The target is a type II toxin-antitoxin system HicA family toxin from Lactobacillus: MPMVQYIALDLVKRLKSLGFVEVNIVGDHHIYKNMVNGKRVSVPYCKRKDTLPVGTAHQILRIIKECEKE

The starting binder is a nanobody, numbered sequentially along its chain: QVQLVESGGGLVQPGGSLRLSCVASGFTDDPDYIYNMGWFRQAPGKEREGLSRINLDSSGTTSYSDSVKGRFTISRDNAKNTVYLQMNSLKPEDTAVYYCARLETSDYGDPVTFYWGQGTQVTVSS

Folding the sequences together gives this model.
């Protein structure tokens, strides 16, 4: 019964490595924008070490993987 | 004192090529920071737009805007603290001042710091 846990900070670090910067916060949703390709990602957390729901994390990872292929 | 110095701009015919260089000096590499360098441009009457970036750590990942993807290539030479933009298949619409930028973010803090070069003019004209 493997359990996959996604920490917001880990995904945010990967976004920053790809040139994303935080441009807005709406509630607990941190909006990151890639300053080159204009892609936007919403990462929900109150504290950076919060875990993300698996579905939310997979949506974010799809965008990360698209940017890593460039 | 930190400095970014662009070179390689000039006048070129449509379909031609140019290679821009950006030499970085005075920067310290802190392992708690995430560093990217990139190229932006600004044509008269338009907003500055991002073109390409390269991550300065071992990953070396790159990104390109849709307007230049397939025509421009960013690369780096760490020994020379230099990044390059190879620009091929140039069009009149590429006419702009081209800026080198360095983006510094910490993996802990959120504010991004941008450092900009002085800019180099690229003119694509018949």
């Amino acid at each position: 019964m493997p359990m996959v846990q996604y920490i917001a900070l880990d995904l945010v670090k990967r976004l920053k490595s790809l040139g994303f910067v935080e441009v807005n916060i709406v509630g607990d949703h941190h909006i990151y924008k890639n300053m080159v390709n204009g892609k936007r990602v919403s990462v929900p957390y109150c504290k950076r070490k919060d875990t993300l729901p698996v579905g939310t994390a997979h949506q974010i990872l799809r965008i990360i993987k698209e940017c890593e292929k460039e | 004192q930190v400095q970014l110095v662009e070179s390689g701009g000039g006048l070129v015919q449509p379909g031609g090529s140019l290679r821009l260089s950006c030499v970085a000096s005075g920067f310290t590499d802190d392992p708690d920071y995430i560093y990217n360098m990139g190229w932006f441009r600004q044509a008269p009457g338009k907003e500055r737009e991002g073109l390409s970036r390269i991550n300065l750590d071992s990953s070396g990942t790159t990104s390109y805007s849709d307007s230049v993807k397939g025509r421009f290539t960013i690369s780096r030479d760490n020994a020379k603290n230099t990044v390059y933009l190879q620009m091929n298949s140039l069009k009149p619409e590429d006419t702009a001042v081209y800026y080198c930028a360095r983006l510094e973010t910490s993996d802990y803090g959120d504010p991004v710091t941008f450092y900009w070069g002085q800019g180099t003019q690229v003119t694509v004209s018949s």

Every structure and binding outcome described here is a computational prediction, with nothing measured experimentally.

Our first mutant, Gly109Thr in the binder's CDR3, is predicted to bind about as tightly as the starting design. Glycine only grazes target Lys16, while threonine rests against target Tyr45. Binder Thr105 and the Tyr108 backbone gain hydrogen bonds to Lys16, but Tyr108 loses its bond to target Arg48. These changes may offset each other, and the starting design remains the current lead.

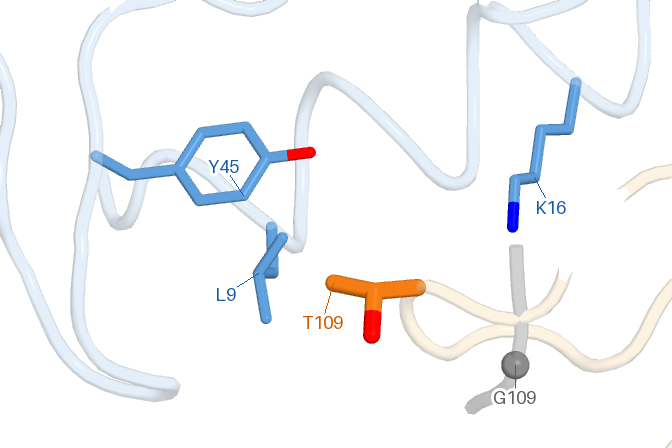
Gly109Thr is shown with target Leu9, Lys16 and Tyr45, with the old side chain gray, the new one orange and target residues blue. In every panel, a dashed line is a polar contact in that particular model; the text counts only contacts that most of the models share.

Pairing Gly109Asp with Asp110Gly leaves the modelled interaction essentially unchanged. Both original residues merely brush target Lys16. Moving the acid to position 109 puts it near the like charge of target Glu22, while binder Tyr108 switches its backbone hydrogen bond from target Arg48 to Lys16.

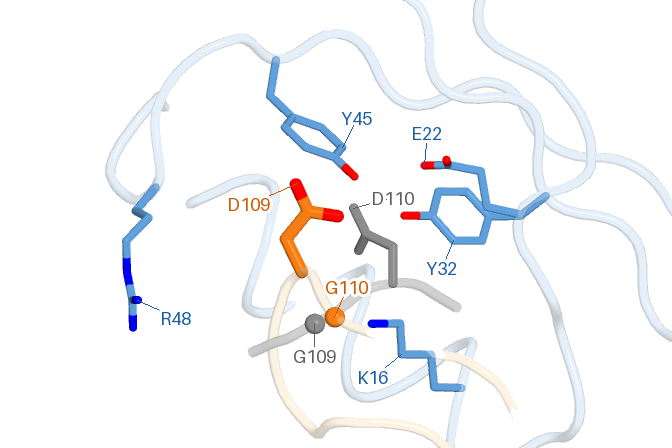
Gly109Asp and Asp110Gly appear with target Lys16, Glu22 and Arg48.

With Ile34Leu in CDR1 and Asn55Arg in CDR2, the nanobody is predicted to bind far more weakly. Ile34 lies against target Lys13, Lys16 and Ser17, and Asn55 hydrogen-bonds to the Ser17 backbone. The mutant cannot be placed reliably on the target, and this pair alone cannot tell us which mutation is responsible.

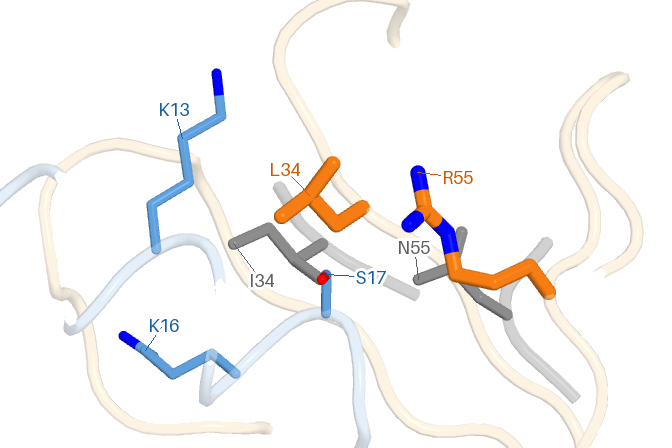
Ile34Leu and Asn55Arg are shown beside target Lys13, Lys16 and Ser17.

Asn55Asp underperforms badly in silico, with no dependable binding pose. Asparagine's amide can donate a hydrogen bond to the backbone of target Ser17. Aspartate has nearly the same shape but is charged and cannot donate, which may explain the loss.

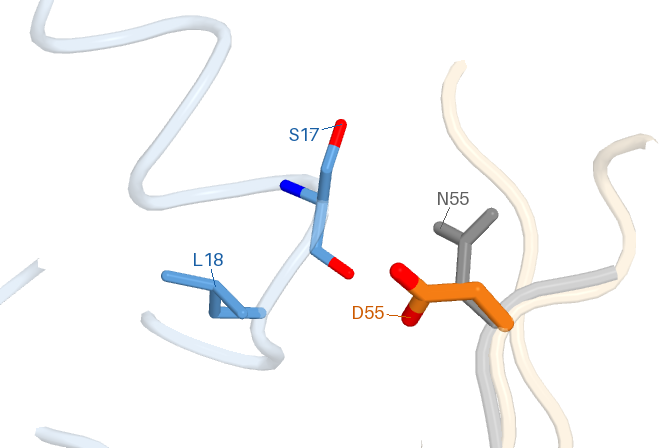
Asn55Asp is laid onto the earlier design's pose, beside target Ser17 and Leu18.

Back in CDR3, Tyr108Trp performs on a par with the current lead in silico. The backbone hydrogen bond to target Arg48 gives way to packing against the same residue, apparently an even trade.

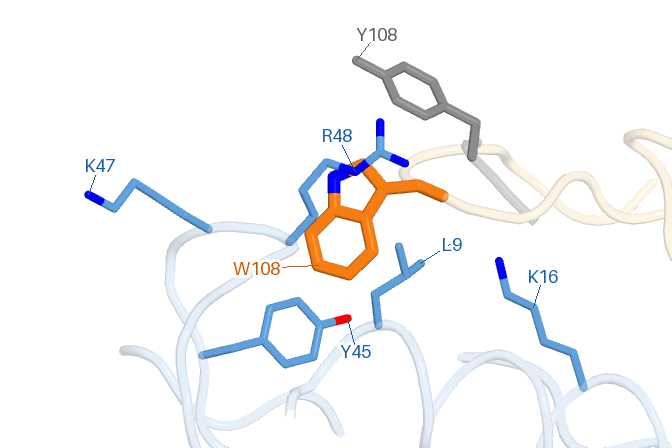
Tyr108Trp appears with target Leu9, Tyr45 and Arg48.

Tyr108Glu also makes little difference to predicted binding. Glutamate keeps the hydrogen bond to target Arg48, which uses the binder's backbone. Since both a large aromatic and an acid are tolerated, this side chain probably contributes little here.

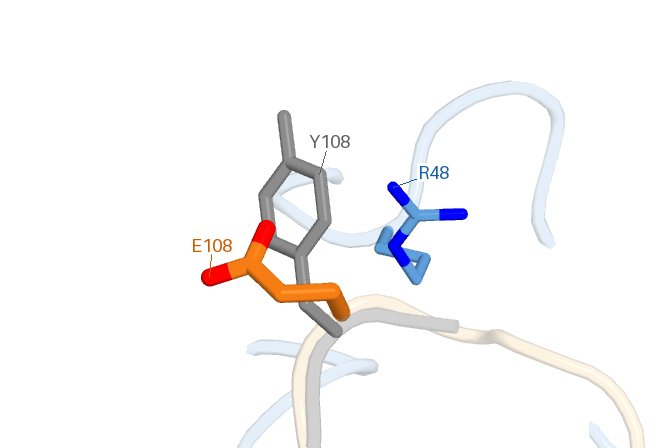
Tyr108Glu is shown next to target Arg48.

With Arg53Asp in CDR2, the modelled interaction gets much weaker. Arginine hydrogen-bonds to the backbones of target Ser17 and Leu18 and lies against Leu18 and Val36. The mutant has no trustworthy pose, plausibly because aspartate lacks both the reach and the donors that backbone carbonyls need.

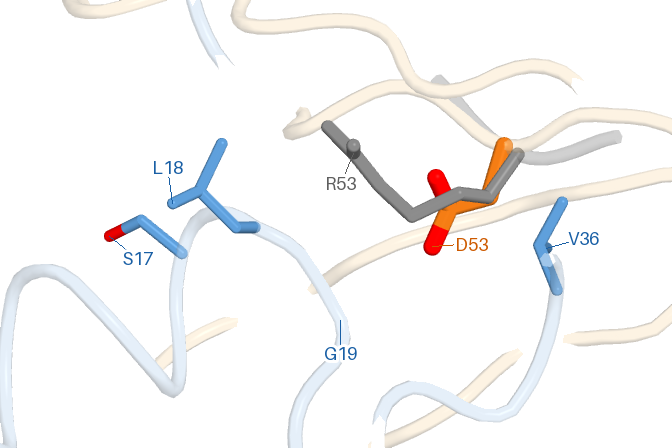
Arg53Asp is shown among target Ser17, Leu18, Gly19 and Val36.

Ile34Leu, now on its own, is predicted to bind far more weakly, and its placement is uncertain. Leucine is as large as isoleucine but branches farther from the backbone, so the fit against target Lys13, Lys16 and Ser17 seems to depend on shape. This mutation could account for the earlier loss alongside Asn55Arg, whose own effect remains unknown.

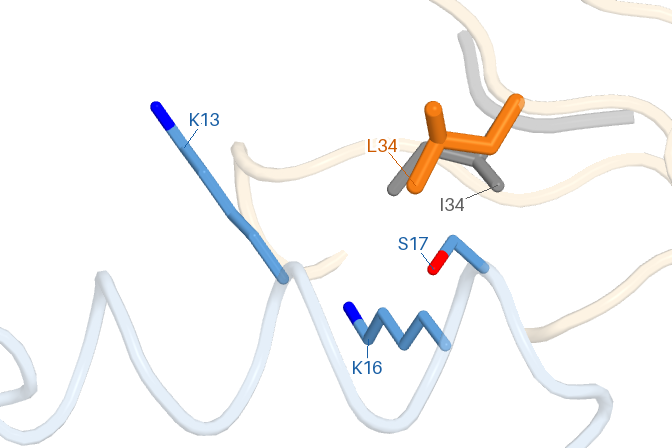
Ile34Leu appears beside target Lys13, Lys16 and Ser17.

Thr105Val, in CDR3, underperforms the current lead in silico. Both residues sit against target Lys16, so the contacts do not explain the result. Valine replaces a hydroxyl with a methyl, and perhaps a polar group is more comfortable near lysine.

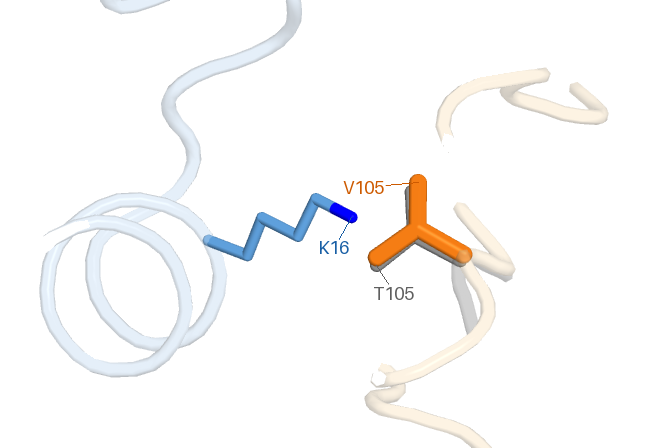
Thr105Val is shown with target Lys16.

Combine Asp107Ile with Gly109Thr, and the nanobody is predicted to bind more tightly. Position 107 gives up its salt bridge to target Lys13 but stays against it, where isoleucine may suit the hydrocarbon part of lysine. Thr109 now makes a backbone hydrogen bond to target Lys16, which glycine only grazed. Binder Asp110 also gains contact with target Glu22 and a hydrogen bond to target Tyr32. Gly109Thr alone is neutral, so Ile107 seems necessary, though it may depend on its partner. Both mutations enter the current lead.

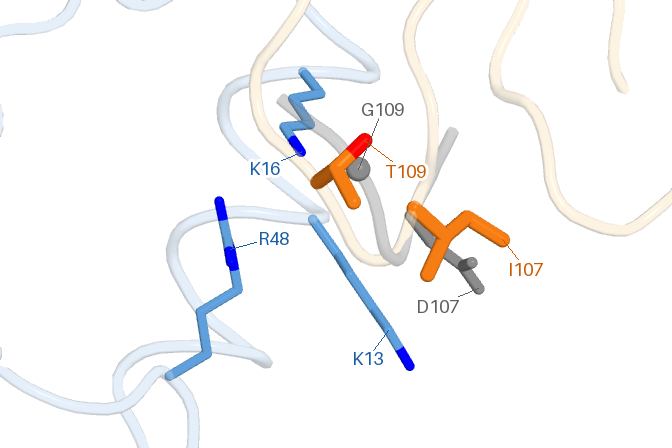
Asp107Ile and Gly109Thr appear with target Lys13, Lys16 and Arg48.

Adding Asn55Leu and Asp110Asn makes the modelled interaction weaker. Leucine touches target Ser17 but loses the hydrogen bond to its backbone. Asn110 replaces a close approach of like charges with a hydrogen bond to target Glu22 and keeps the bond to Tyr32. However, it gives up salt bridges to target Lys16 and Arg48 and a hydrogen bond to Tyr45. Either mutation could be the costly one.

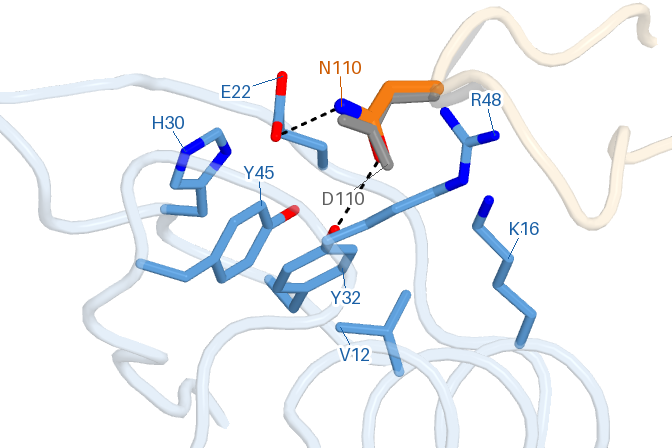
Asp110Asn is shown with target Lys16, Glu22, Tyr32, Tyr45 and Arg48.

The CDR2 mutant carrying Arg53Glu and Thr62Asn underperforms by a wide margin in silico. Glu53 loses arginine's hydrogen bonds and only skims target Leu18, Gly19 and Val36. Asn62 loses threonine's bond to the backbone of target Glu70 and scarcely reaches Cys67. Binder Asn55 also lets go of target Ser17. We cannot separate the two mutations, but the result echoes the earlier acid at position 53.

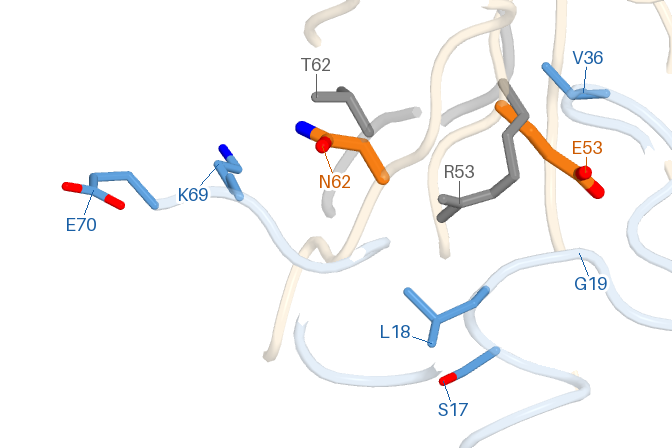
Arg53Glu and Thr62Asn appear with target Ser17, Leu18, Val36 and Glu70.

Asp110Trp is predicted to bind more weakly than the current lead. Tryptophan settles against target His30, while binder Leu103 and Tyr108 pick up target Val21 and Leu9, respectively. That packing apparently fails to repay the lost salt bridges to target Lys16 and Arg48 and hydrogen bonds to Tyr32 and Tyr45.

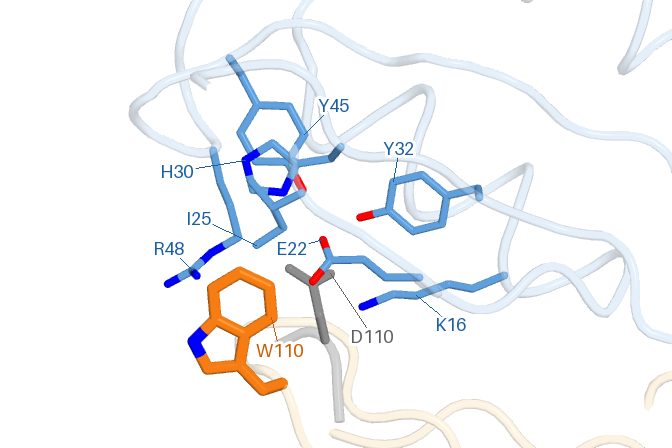
Asp110Trp is shown among target Lys16, His30, Tyr32, Tyr45 and Arg48.

With Phe114Trp, farther along CDR3, the modelled interaction gets stronger. Phenylalanine hardly reaches target Met35 in the current lead, whereas the larger indole rests against it, a good match for methionine's nonpolar side chain. Binder Leu103 and Tyr108 again gain contacts with target Val21 and Leu9. Binder Asp110 loses its salt bridge to target Lys16, its packing against Glu22 and its bond to Tyr32, but here the new packing seems to outweigh the losses. Trp114 joins the current lead.

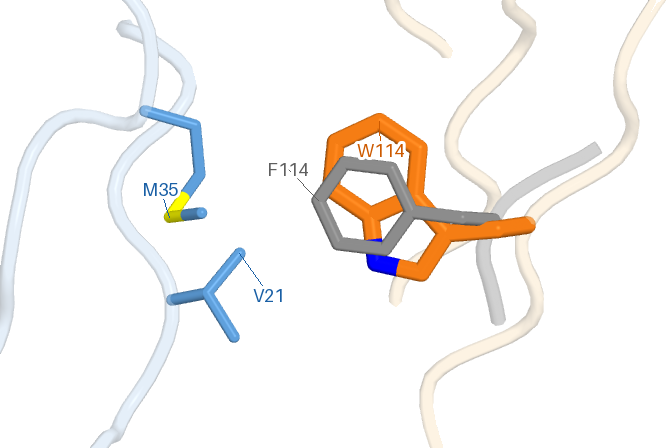
Phe114Trp appears beside target Val21 and Met35.

Ser58Asp in CDR2, together with Pro111Lys in CDR3, outperforms the current lead in silico. Neither position touches the target consistently, before or after, so the contacts offer no explanation, and neither mutation can take sole credit. Both are carried forward.

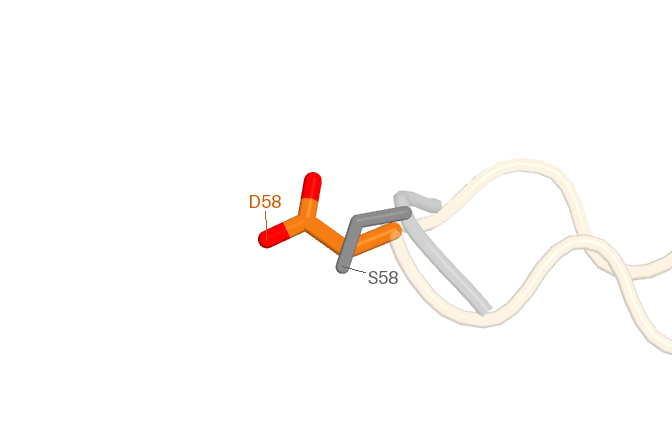
Ser58Asp is shown with no target residue close enough to draw.

The mutant with Asn36Asp in CDR1 and Asp110Glu in CDR3 is predicted to bind far more weakly. Asn36 hydrogen-bonds to the backbone of target Lys16, while Asp110 sits near the like charge of target Glu22. Losing the amide donor is a plausible cause, but with two mutations and no reliable pose, we cannot exclude the longer acid at position 110.

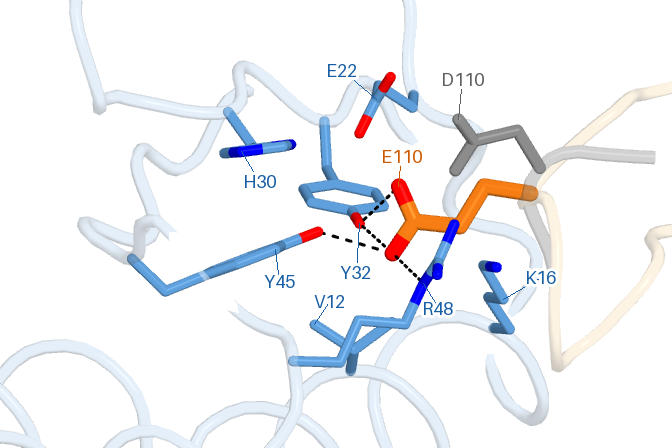
Asp110Glu is shown with target Lys16, Glu22, Tyr32 and Arg48.

The best design overall carries Ser58Asp, Asp107Ile, Gly109Thr, Pro111Lys and Phe114Trp. Its interface is modelled with confidence, and it is predicted to bind far more tightly than the starting nanobody.

Here is its sequence: QVQLVESGGGLVQPGGSLRLSCVASGFTDDPDYIYNMGWFRQAPGKEREGLSRINLDDSGTTSYSDSVKGRFTISRDNAKNTVYLQMNSLKPEDTAVYYCARLETSIYTDKVTWYWGQGTQVTVSS

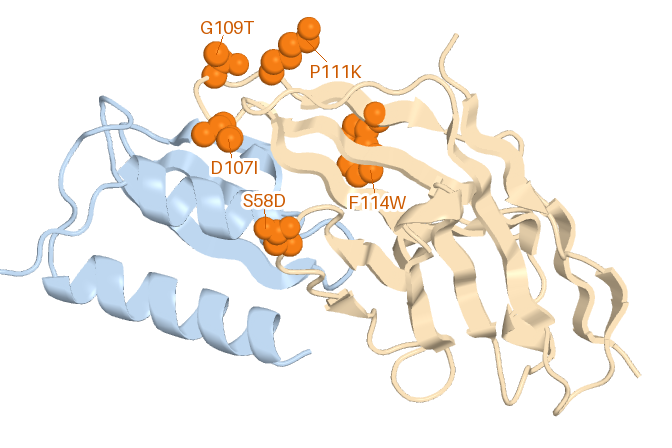
The whole final complex is shown with the target pale blue, the binder pale orange and the mutated side chains as orange spheres.

So what does this target want from a binder? The predictions favor hydrogen-bond donors at binder Asn36, Arg53 and Asn55, facing the backbone of target Lys16 through Leu18, with beta-branched Ile34 fitted against the same helix. Binder Thr62, Tyr64 and Lys69 add polar contacts to target Glu70, although none is tested alone.

In CDR3, they favor threonine over valine at 105, Ile107 paired with Thr109 beside target Lys13 and Lys16, and a large aromatic at 114 against target Met35. Position 108 appears tolerant, and Asp58 with Lys111 helps for reasons unknown. They argue against leucine at 34, tryptophan at 110, and acids in place of the donors at 53, 55 and possibly 36.